Researcher: The target is a type III secretion system protein from Salmonella enterica: MKSLHNFINFLVLLDEKKKVLSVHMSKGQEKLKNIQIQIAECQEHVLFLKQKMTSFYHSGEISREKLYRNIKNQGRVLYKQQMLEQKIIQLESEKLAENKIISQYQKEILKTDRKYQKLSLYINRQKRKKLLERNVSSENEIMEVVTYGRENYREKYS

The starting minibinder is: SSSSEGLTPAERVERARLLAQIDPLLDQLDEPIDRVFAGRATDADRARIAELHQRMAALLRRVRAL

Folding the sequences together gives this model.
Amino acid sequence: MKSLHNFINFLVLLDEKKKVLSVHMSKGQEKLKNIQIQIAECQEHVLFLKQKMTSFYHSGEISREKLYRNIKNQGRVLYKQQMLEQKIIQLESEKLAENKIISQYQKEILKTDRKYQKLSLYINRQKRKKLLERNVSSENEIMEVVTYGRENYREKYS
Amino acid sequence: SSSSEGLTPAERVERARLLAQIDPLLDQLDEPIDRVFAGRATDADRARIAELHQRMAALLRRVRAL
């Protein structure tokens, strides 16, 4: 008689498992969002440095000292731009890895849902079989229903 | 009976360990239950489902004891 009750309680465990998986997936999605923000910040910085490079212009006489300073500053800006572009490449790689981890959690959640639905269908089928057996028994044993001690009769059906 | 919000770190680890045992048990139920749905379940299939149900009940009791 209690076999279906324990299966129903097991559905609660599957919901708890799905809850844990959802928390892990949400943490991964938050990390992914932070990576995307960092990429956008680096891309904005690269754009700024590219605009700064176009501001190096000379319309008049320029001293040797100013020329050296401008060349040195252009080199520094170019180096910084290259470092940021390398960081973007690294962050894109980290983004890909994080997406893979999120996808793995999504697959596990979906698998848990399928197992939940299958067990739920089994429970519902066994409930219907038990109800039909009780109704047939009640029709055949109307006088016994009055007395008591009835439905301790239990059957396993497949 | 504990909730996940009130658990110590050690209890959270143990709960996660117990919950990880769910999938192997459900995997073993797949074929016997499929045979029940198809109307081809044997007495061995019914006995297997009853055995797995007992193991699932024991797992449930351990989770609730946390």

Modeller: All structures and binding effects here are computed predictions, not measurements.

Researcher: Which way does binding move with F37→A + A57→L?

Modeller: Sharply downward, as predicted. In the parent's first helix, F37 rests against target L121, Y122 and R125; in its second, A57 touches target N6. Alanine gives up a ring and leucine adds bulk, but no reliable complex emerges to show which matters.

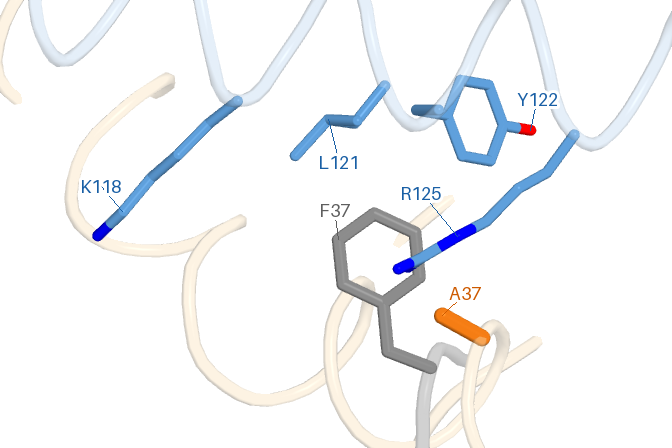
F37→A near target L121, Y122 and R125, with the old side chain gray, the new orange and target residues blue. Each close-up shows one of several predicted models, with close polar atoms joined by dashes; the text counts only contacts that most of the models share.

Researcher: Up, down or flat after R15→M + R64→F?

Modeller: Far down in the prediction, with no trustworthy pose. Binder R15 forms a salt bridge with target E16, while R64 grazes target N9. Replacing both with greasy residues may sacrifice useful charge.

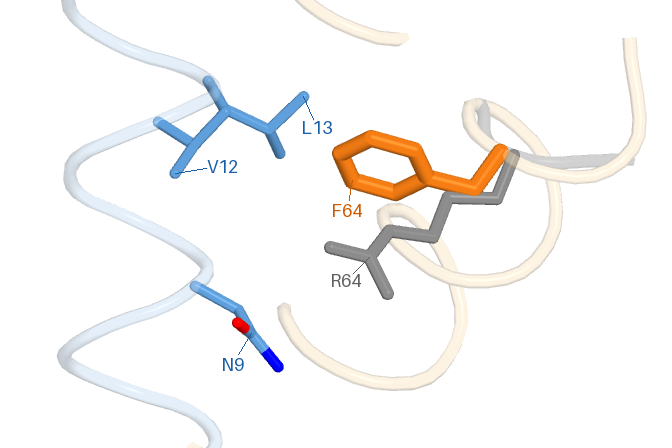
R64→F, overlaid on the parent's pose, near target N9, V12 and L13.

Researcher: Could L19→F + F37→R cost the binder some grip?

Modeller: Yes, the modelled grip loosens greatly and placement becomes uncertain. Binder L19 only brushes target L13, K17 and V20. Arginine at 37 would bring positive charge near target R125, a plausible problem, though the added ring could also interfere.

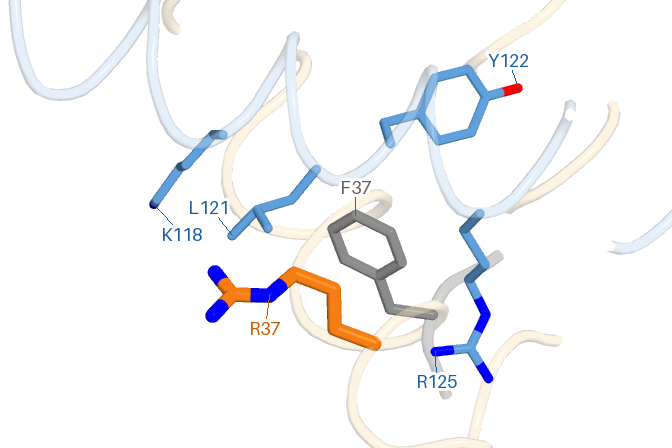
F37→R near target L121, Y122 and R125.

Researcher: Does L29→M + F37→L bind more strongly than the parent?

Modeller: Yes, stronger binding is predicted, and this becomes the parent. In the first helix, flexible M29 settles against target F7, which leucine hardly reached. L37 keeps hydrophobic contact with target L121, though it loses Y122 and R125. Binder H53 also gains a hydrogen bond to target N6.

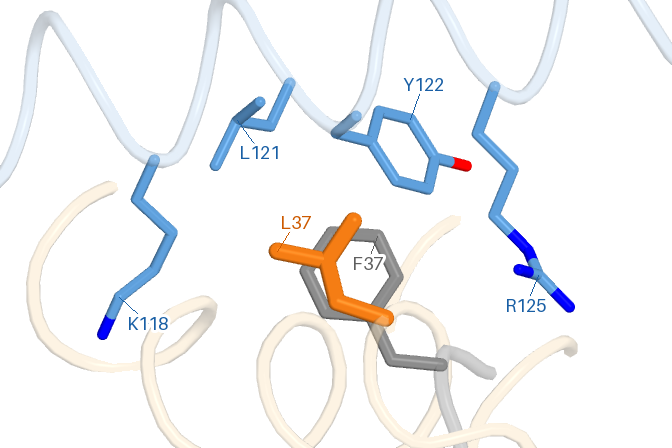
F37→L near target L121, Y122 and R125.

Researcher: Is D23→Q worth synthesizing for tighter binding?

Modeller: No, it is expected to bind worse. Binder D23 forms a salt bridge with target K17, whereas neutral glutamine merely leans on it. The lost attraction may explain the drop on this parent.

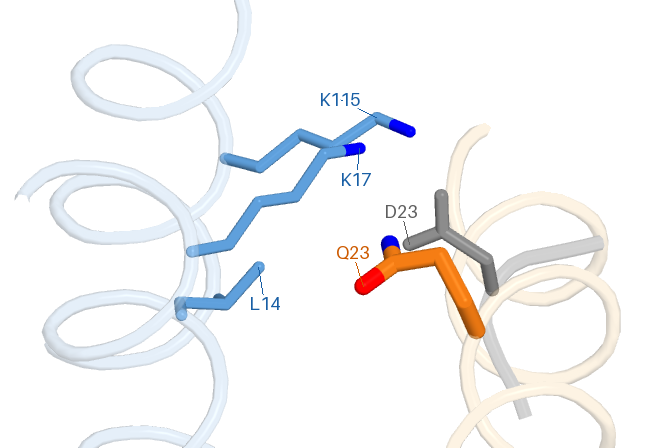
D23→Q near target L14, K17 and K115.

Researcher: What direction does binding take with D34→Y + L37→Q?

Modeller: It is predicted to deteriorate severely, without a dependable pose. The candidate removes D34's salt bridge to target K118 and puts a polar amide where leucine met target L121. Either could contribute.

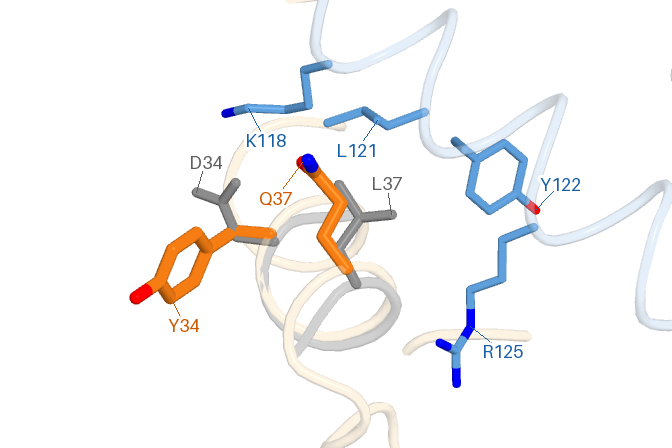
D34→Y + L37→Q, overlaid on the parent's pose, near target K118 and L121.

Researcher: And D30→W: up, down or flat?

Modeller: Down, by prediction. Tryptophan spreads over target K115, K118 and L119, but gives up aspartate's salt bridge to K118, and binder H53 loses its hydrogen bond to target N6. Beside these lysines, charge seems more valuable than bulk.

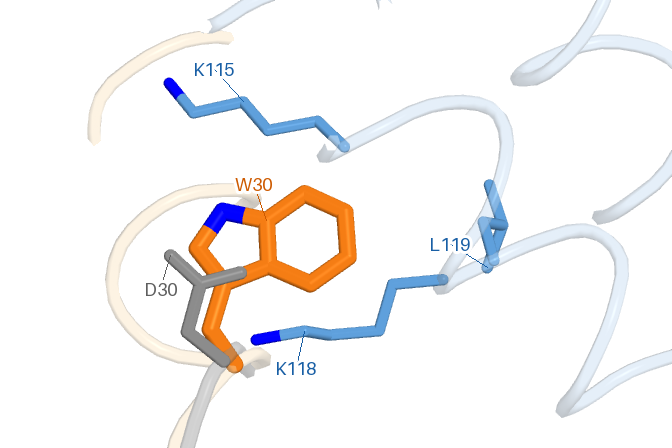
D30→W near target K115, K118 and L119.

Researcher: Could S2→P + M29→L loosen the grip?

Modeller: No, the computed grip stays about the same, so the parent stays too. Binder position 2 lies in a loop without lasting target contact, and L29 again just skims target F7. This suggests the earlier gain owed more to L37 than M29.

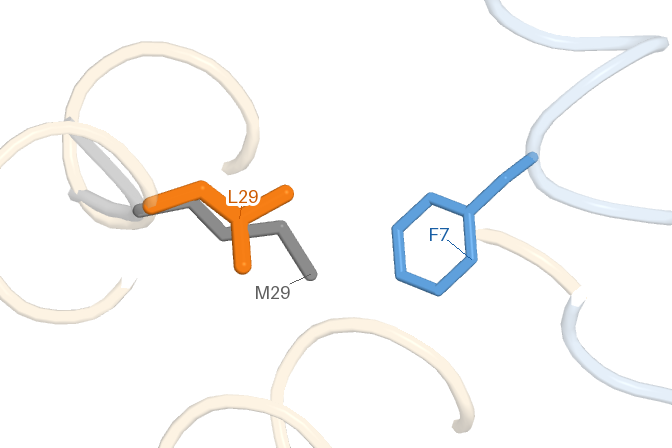
M29→L near target F7.

Researcher: Does H53→S strengthen binding?

Modeller: Yes, predicted binding is stronger, making this the parent. In the second helix, histidine touched target S3, N6, F7 and F10 and hydrogen-bonded to N6; serine keeps only F7. Meanwhile binder I49 gains contact with target F7, and binder I22 with target L13. A smaller side chain may let the helices seat better.

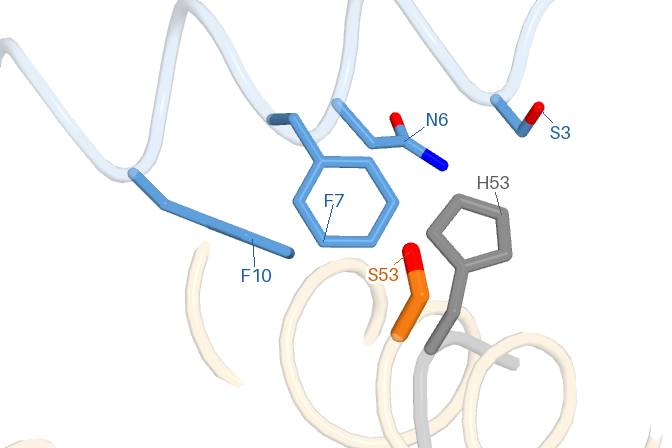
H53→S near target S3, N6, F7 and F10.

Researcher: Is D34→Q + V36→D worth making?

Modeller: No, modelled binding is worse. Where valine lay against target Y122 and its backbone bonded to R125, D36 hydrogen-bonds to target Y122 and Q126 and pairs with K129. But Q34 gives up the salt bridge to target K118, and the new bonds apparently don't compensate.

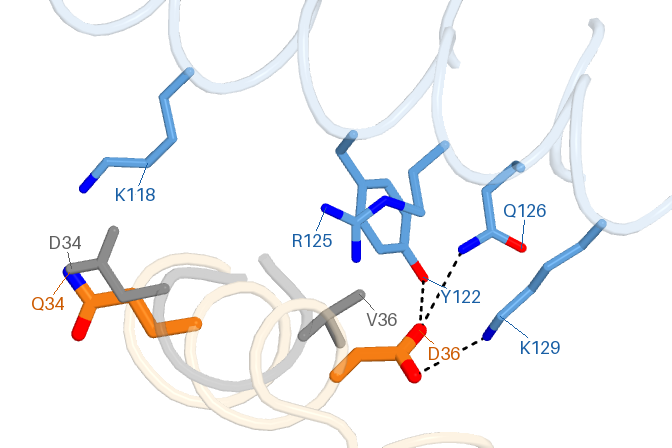
D34→Q + V36→D near target K118, Y122, Q126 and K129.

Researcher: Which way does V36→N + R46→K move binding?

Modeller: Neither way, in the prediction. N36 keeps valine's contacts and adds hydrogen bonds to target R125 and Q126. In the second helix, K46 sits near the similarly charged target K129, which arginine only grazed. The effects may cancel, or both be small.

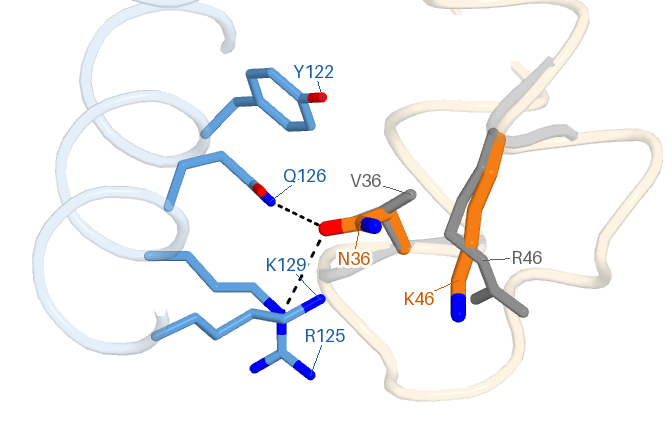
V36→N + R46→K near target R125, Q126 and K129.

Researcher: Up, down or flat for D23→E + D34→Y?

Modeller: Down, as computed. The longer E23 bridges to target K115 as well as K17, but Y34 has no stable contact to replace the bridge to target K118. That points toward position 34, without isolating it.

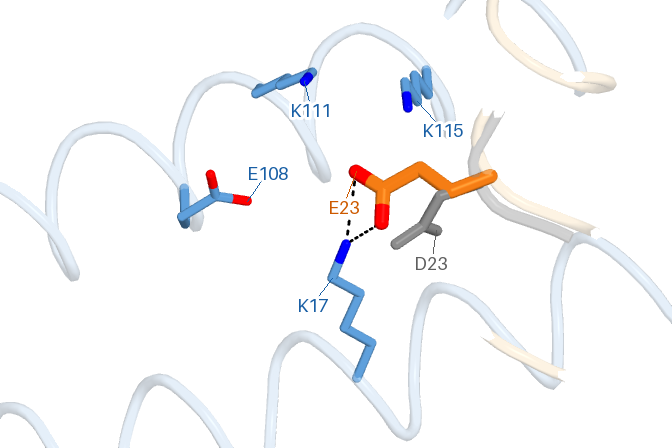
D23→E near target K17 and K115.

Researcher: Could D23→Q cost the current parent any grip?

Modeller: No, the predicted grip stays much as before. This time glutamine replaces the salt bridge with a hydrogen bond to target K17, perhaps why it is tolerated better than on the earlier parent.

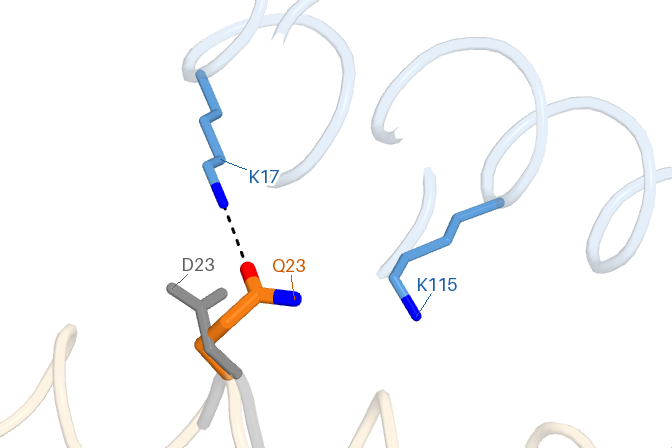
D23→Q near target K17 and K115.

Researcher: Does S53→Y give stronger binding than the parent?

Modeller: No, predicted binding weakens. Tyrosine reaches beyond target F7 to S3, N6 and F10, hydrogen-bonding to N6 and the S3 backbone. Yet binder I22 and I49 lose the contacts that came with serine. Like histidine, this ring may prop the surfaces apart.

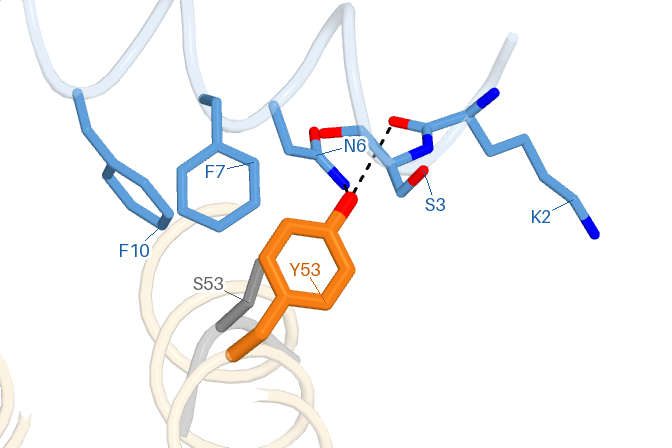
S53→Y near target S3, N6, F7 and F10.

Researcher: Would D23→Q + Q54→D be worth synthesizing?

Modeller: Probably not; modelled binding looks unchanged. Binder Q23 again trades the salt bridge for a hydrogen bond to target K17. Position 54 goes from no regular contact to brushing target N6, apparently too little to matter.

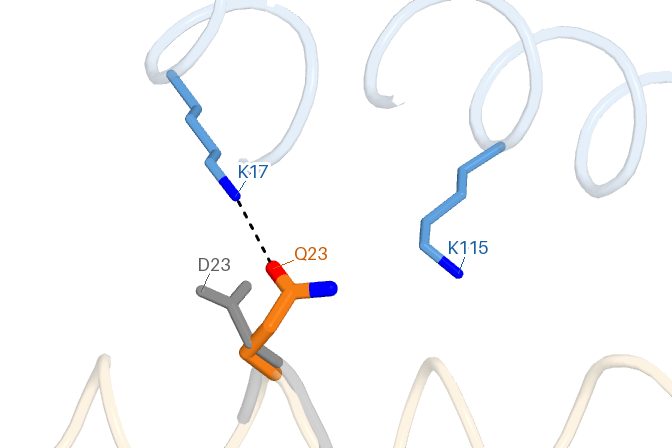
D23→Q near target K17 and K115.

Researcher: What is the direction for I22→Y?

Modeller: No real shift is predicted. Tyrosine keeps isoleucine's contact with target L13 and adds F10, while binder L26 regains target L14. This first-helix site seems to have room for a ring without rewarding it.

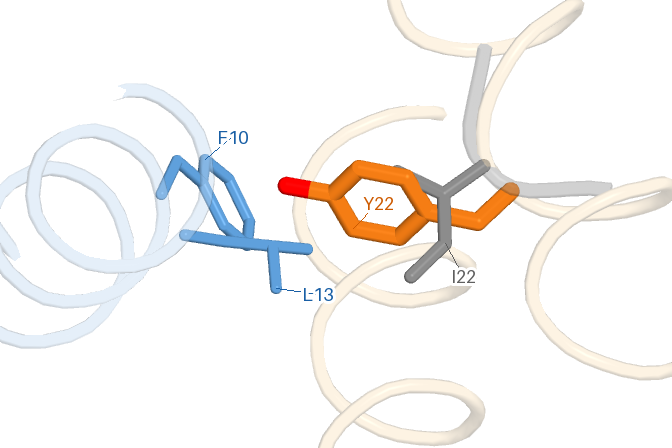
I22→Y near target F10 and L13.

Researcher: Is D34→S + L37→G up, down or flat?

Modeller: Predicted to be far down, with no convincing complex. The candidate removes both the charge facing target K118 and the side chain covering target L121 and R125. Glycine may also destabilize the helix.

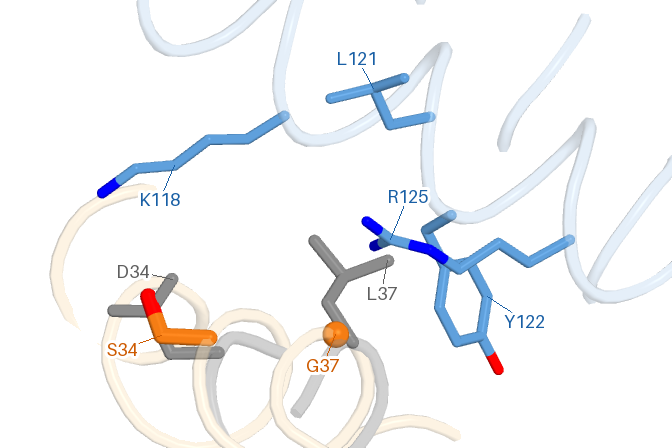
D34→S + L37→G near target K118, L121 and R125.

Researcher: Could I33→M + L37→N weaken the grip?

Modeller: No, the modelled grip holds about level. M33 adds target L119 to isoleucine's contacts with K118 and Y122. N37 still touches target L121 and hydrogen-bonds to the backbone of K118 and Y122. So position 37 needn't be hydrophobic, at least alongside M33 and D34.

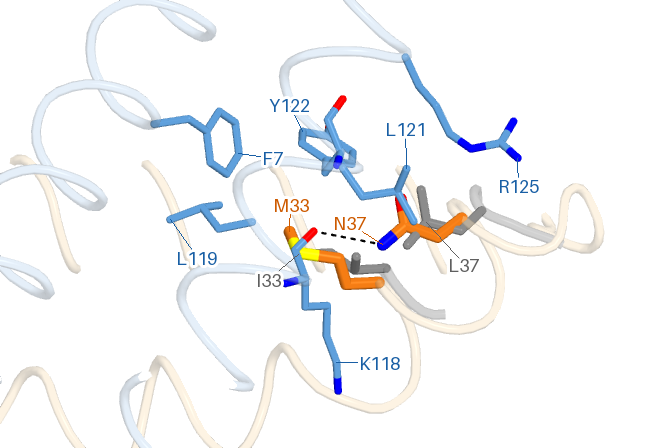
I33→M + L37→N near target K118, L119, L121 and Y122.

Researcher: Does A50→D + M56→A bring stronger binding?

Modeller: Yes, stronger binding is predicted, and both changes are kept. In the second helix, D50 just reaches target S3, where alanine had no persistent contact. A56 still touches target F10, and binder L26, S53 and A57 now do too. Trimming methionine may let that ring nestle deeper, though neither change is tested alone.

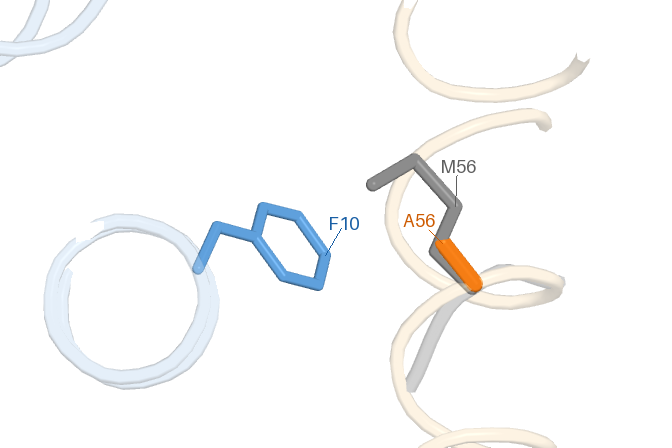
M56→A near target F10.

Researcher: Which design comes out best overall?

Modeller: That one, carrying L29→M + F37→L + A50→D + H53→S + M56→A. It has a confidently modelled interface and is predicted to bind far better than the start: SSSSEGLTPAERVERARLLAQIDPLLDQMDEPIDRVLAGRATDADRARIDELSQRAAALLRRVRAL

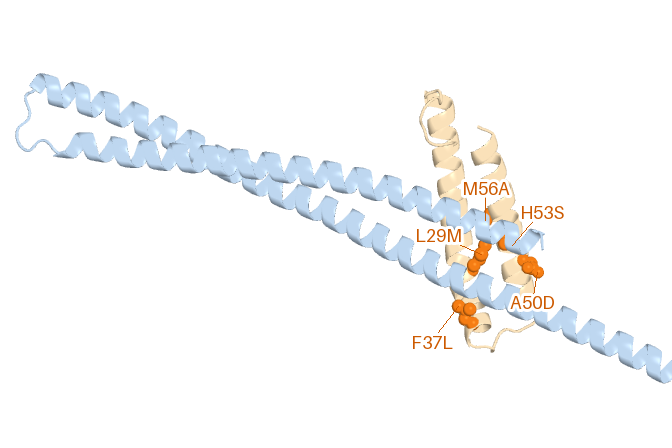
The final complex, with the target pale blue, the binder pale orange and side chains differing from the start as orange spheres.

Researcher: What does this target want from a binder?

Modeller: The predictions favor a hydrophobic surface against target F7, F10 and L13, supplied by binder L19, I22, L26, M29, I49 and L60, with small residues at 53 and probably 56. Binder I33, V36 and L37 cover the patch around target L121, Y122 and R125.

They also favor acidic binder residues at 23, 27, 30 and 34, facing target K17, K111, K115 and K118, although 23 can tolerate glutamine. Binder R64 ends up paired with target E16.

Avoid rings at 53 and tryptophan at 30. Be wary of replacing D34, removing R15 and R64 together, or putting alanine, glycine, arginine or glutamine at 37: all accompany predicted losses, though only in paired changes. Extra contacts from one side chain can come at the expense of its neighbours' fit.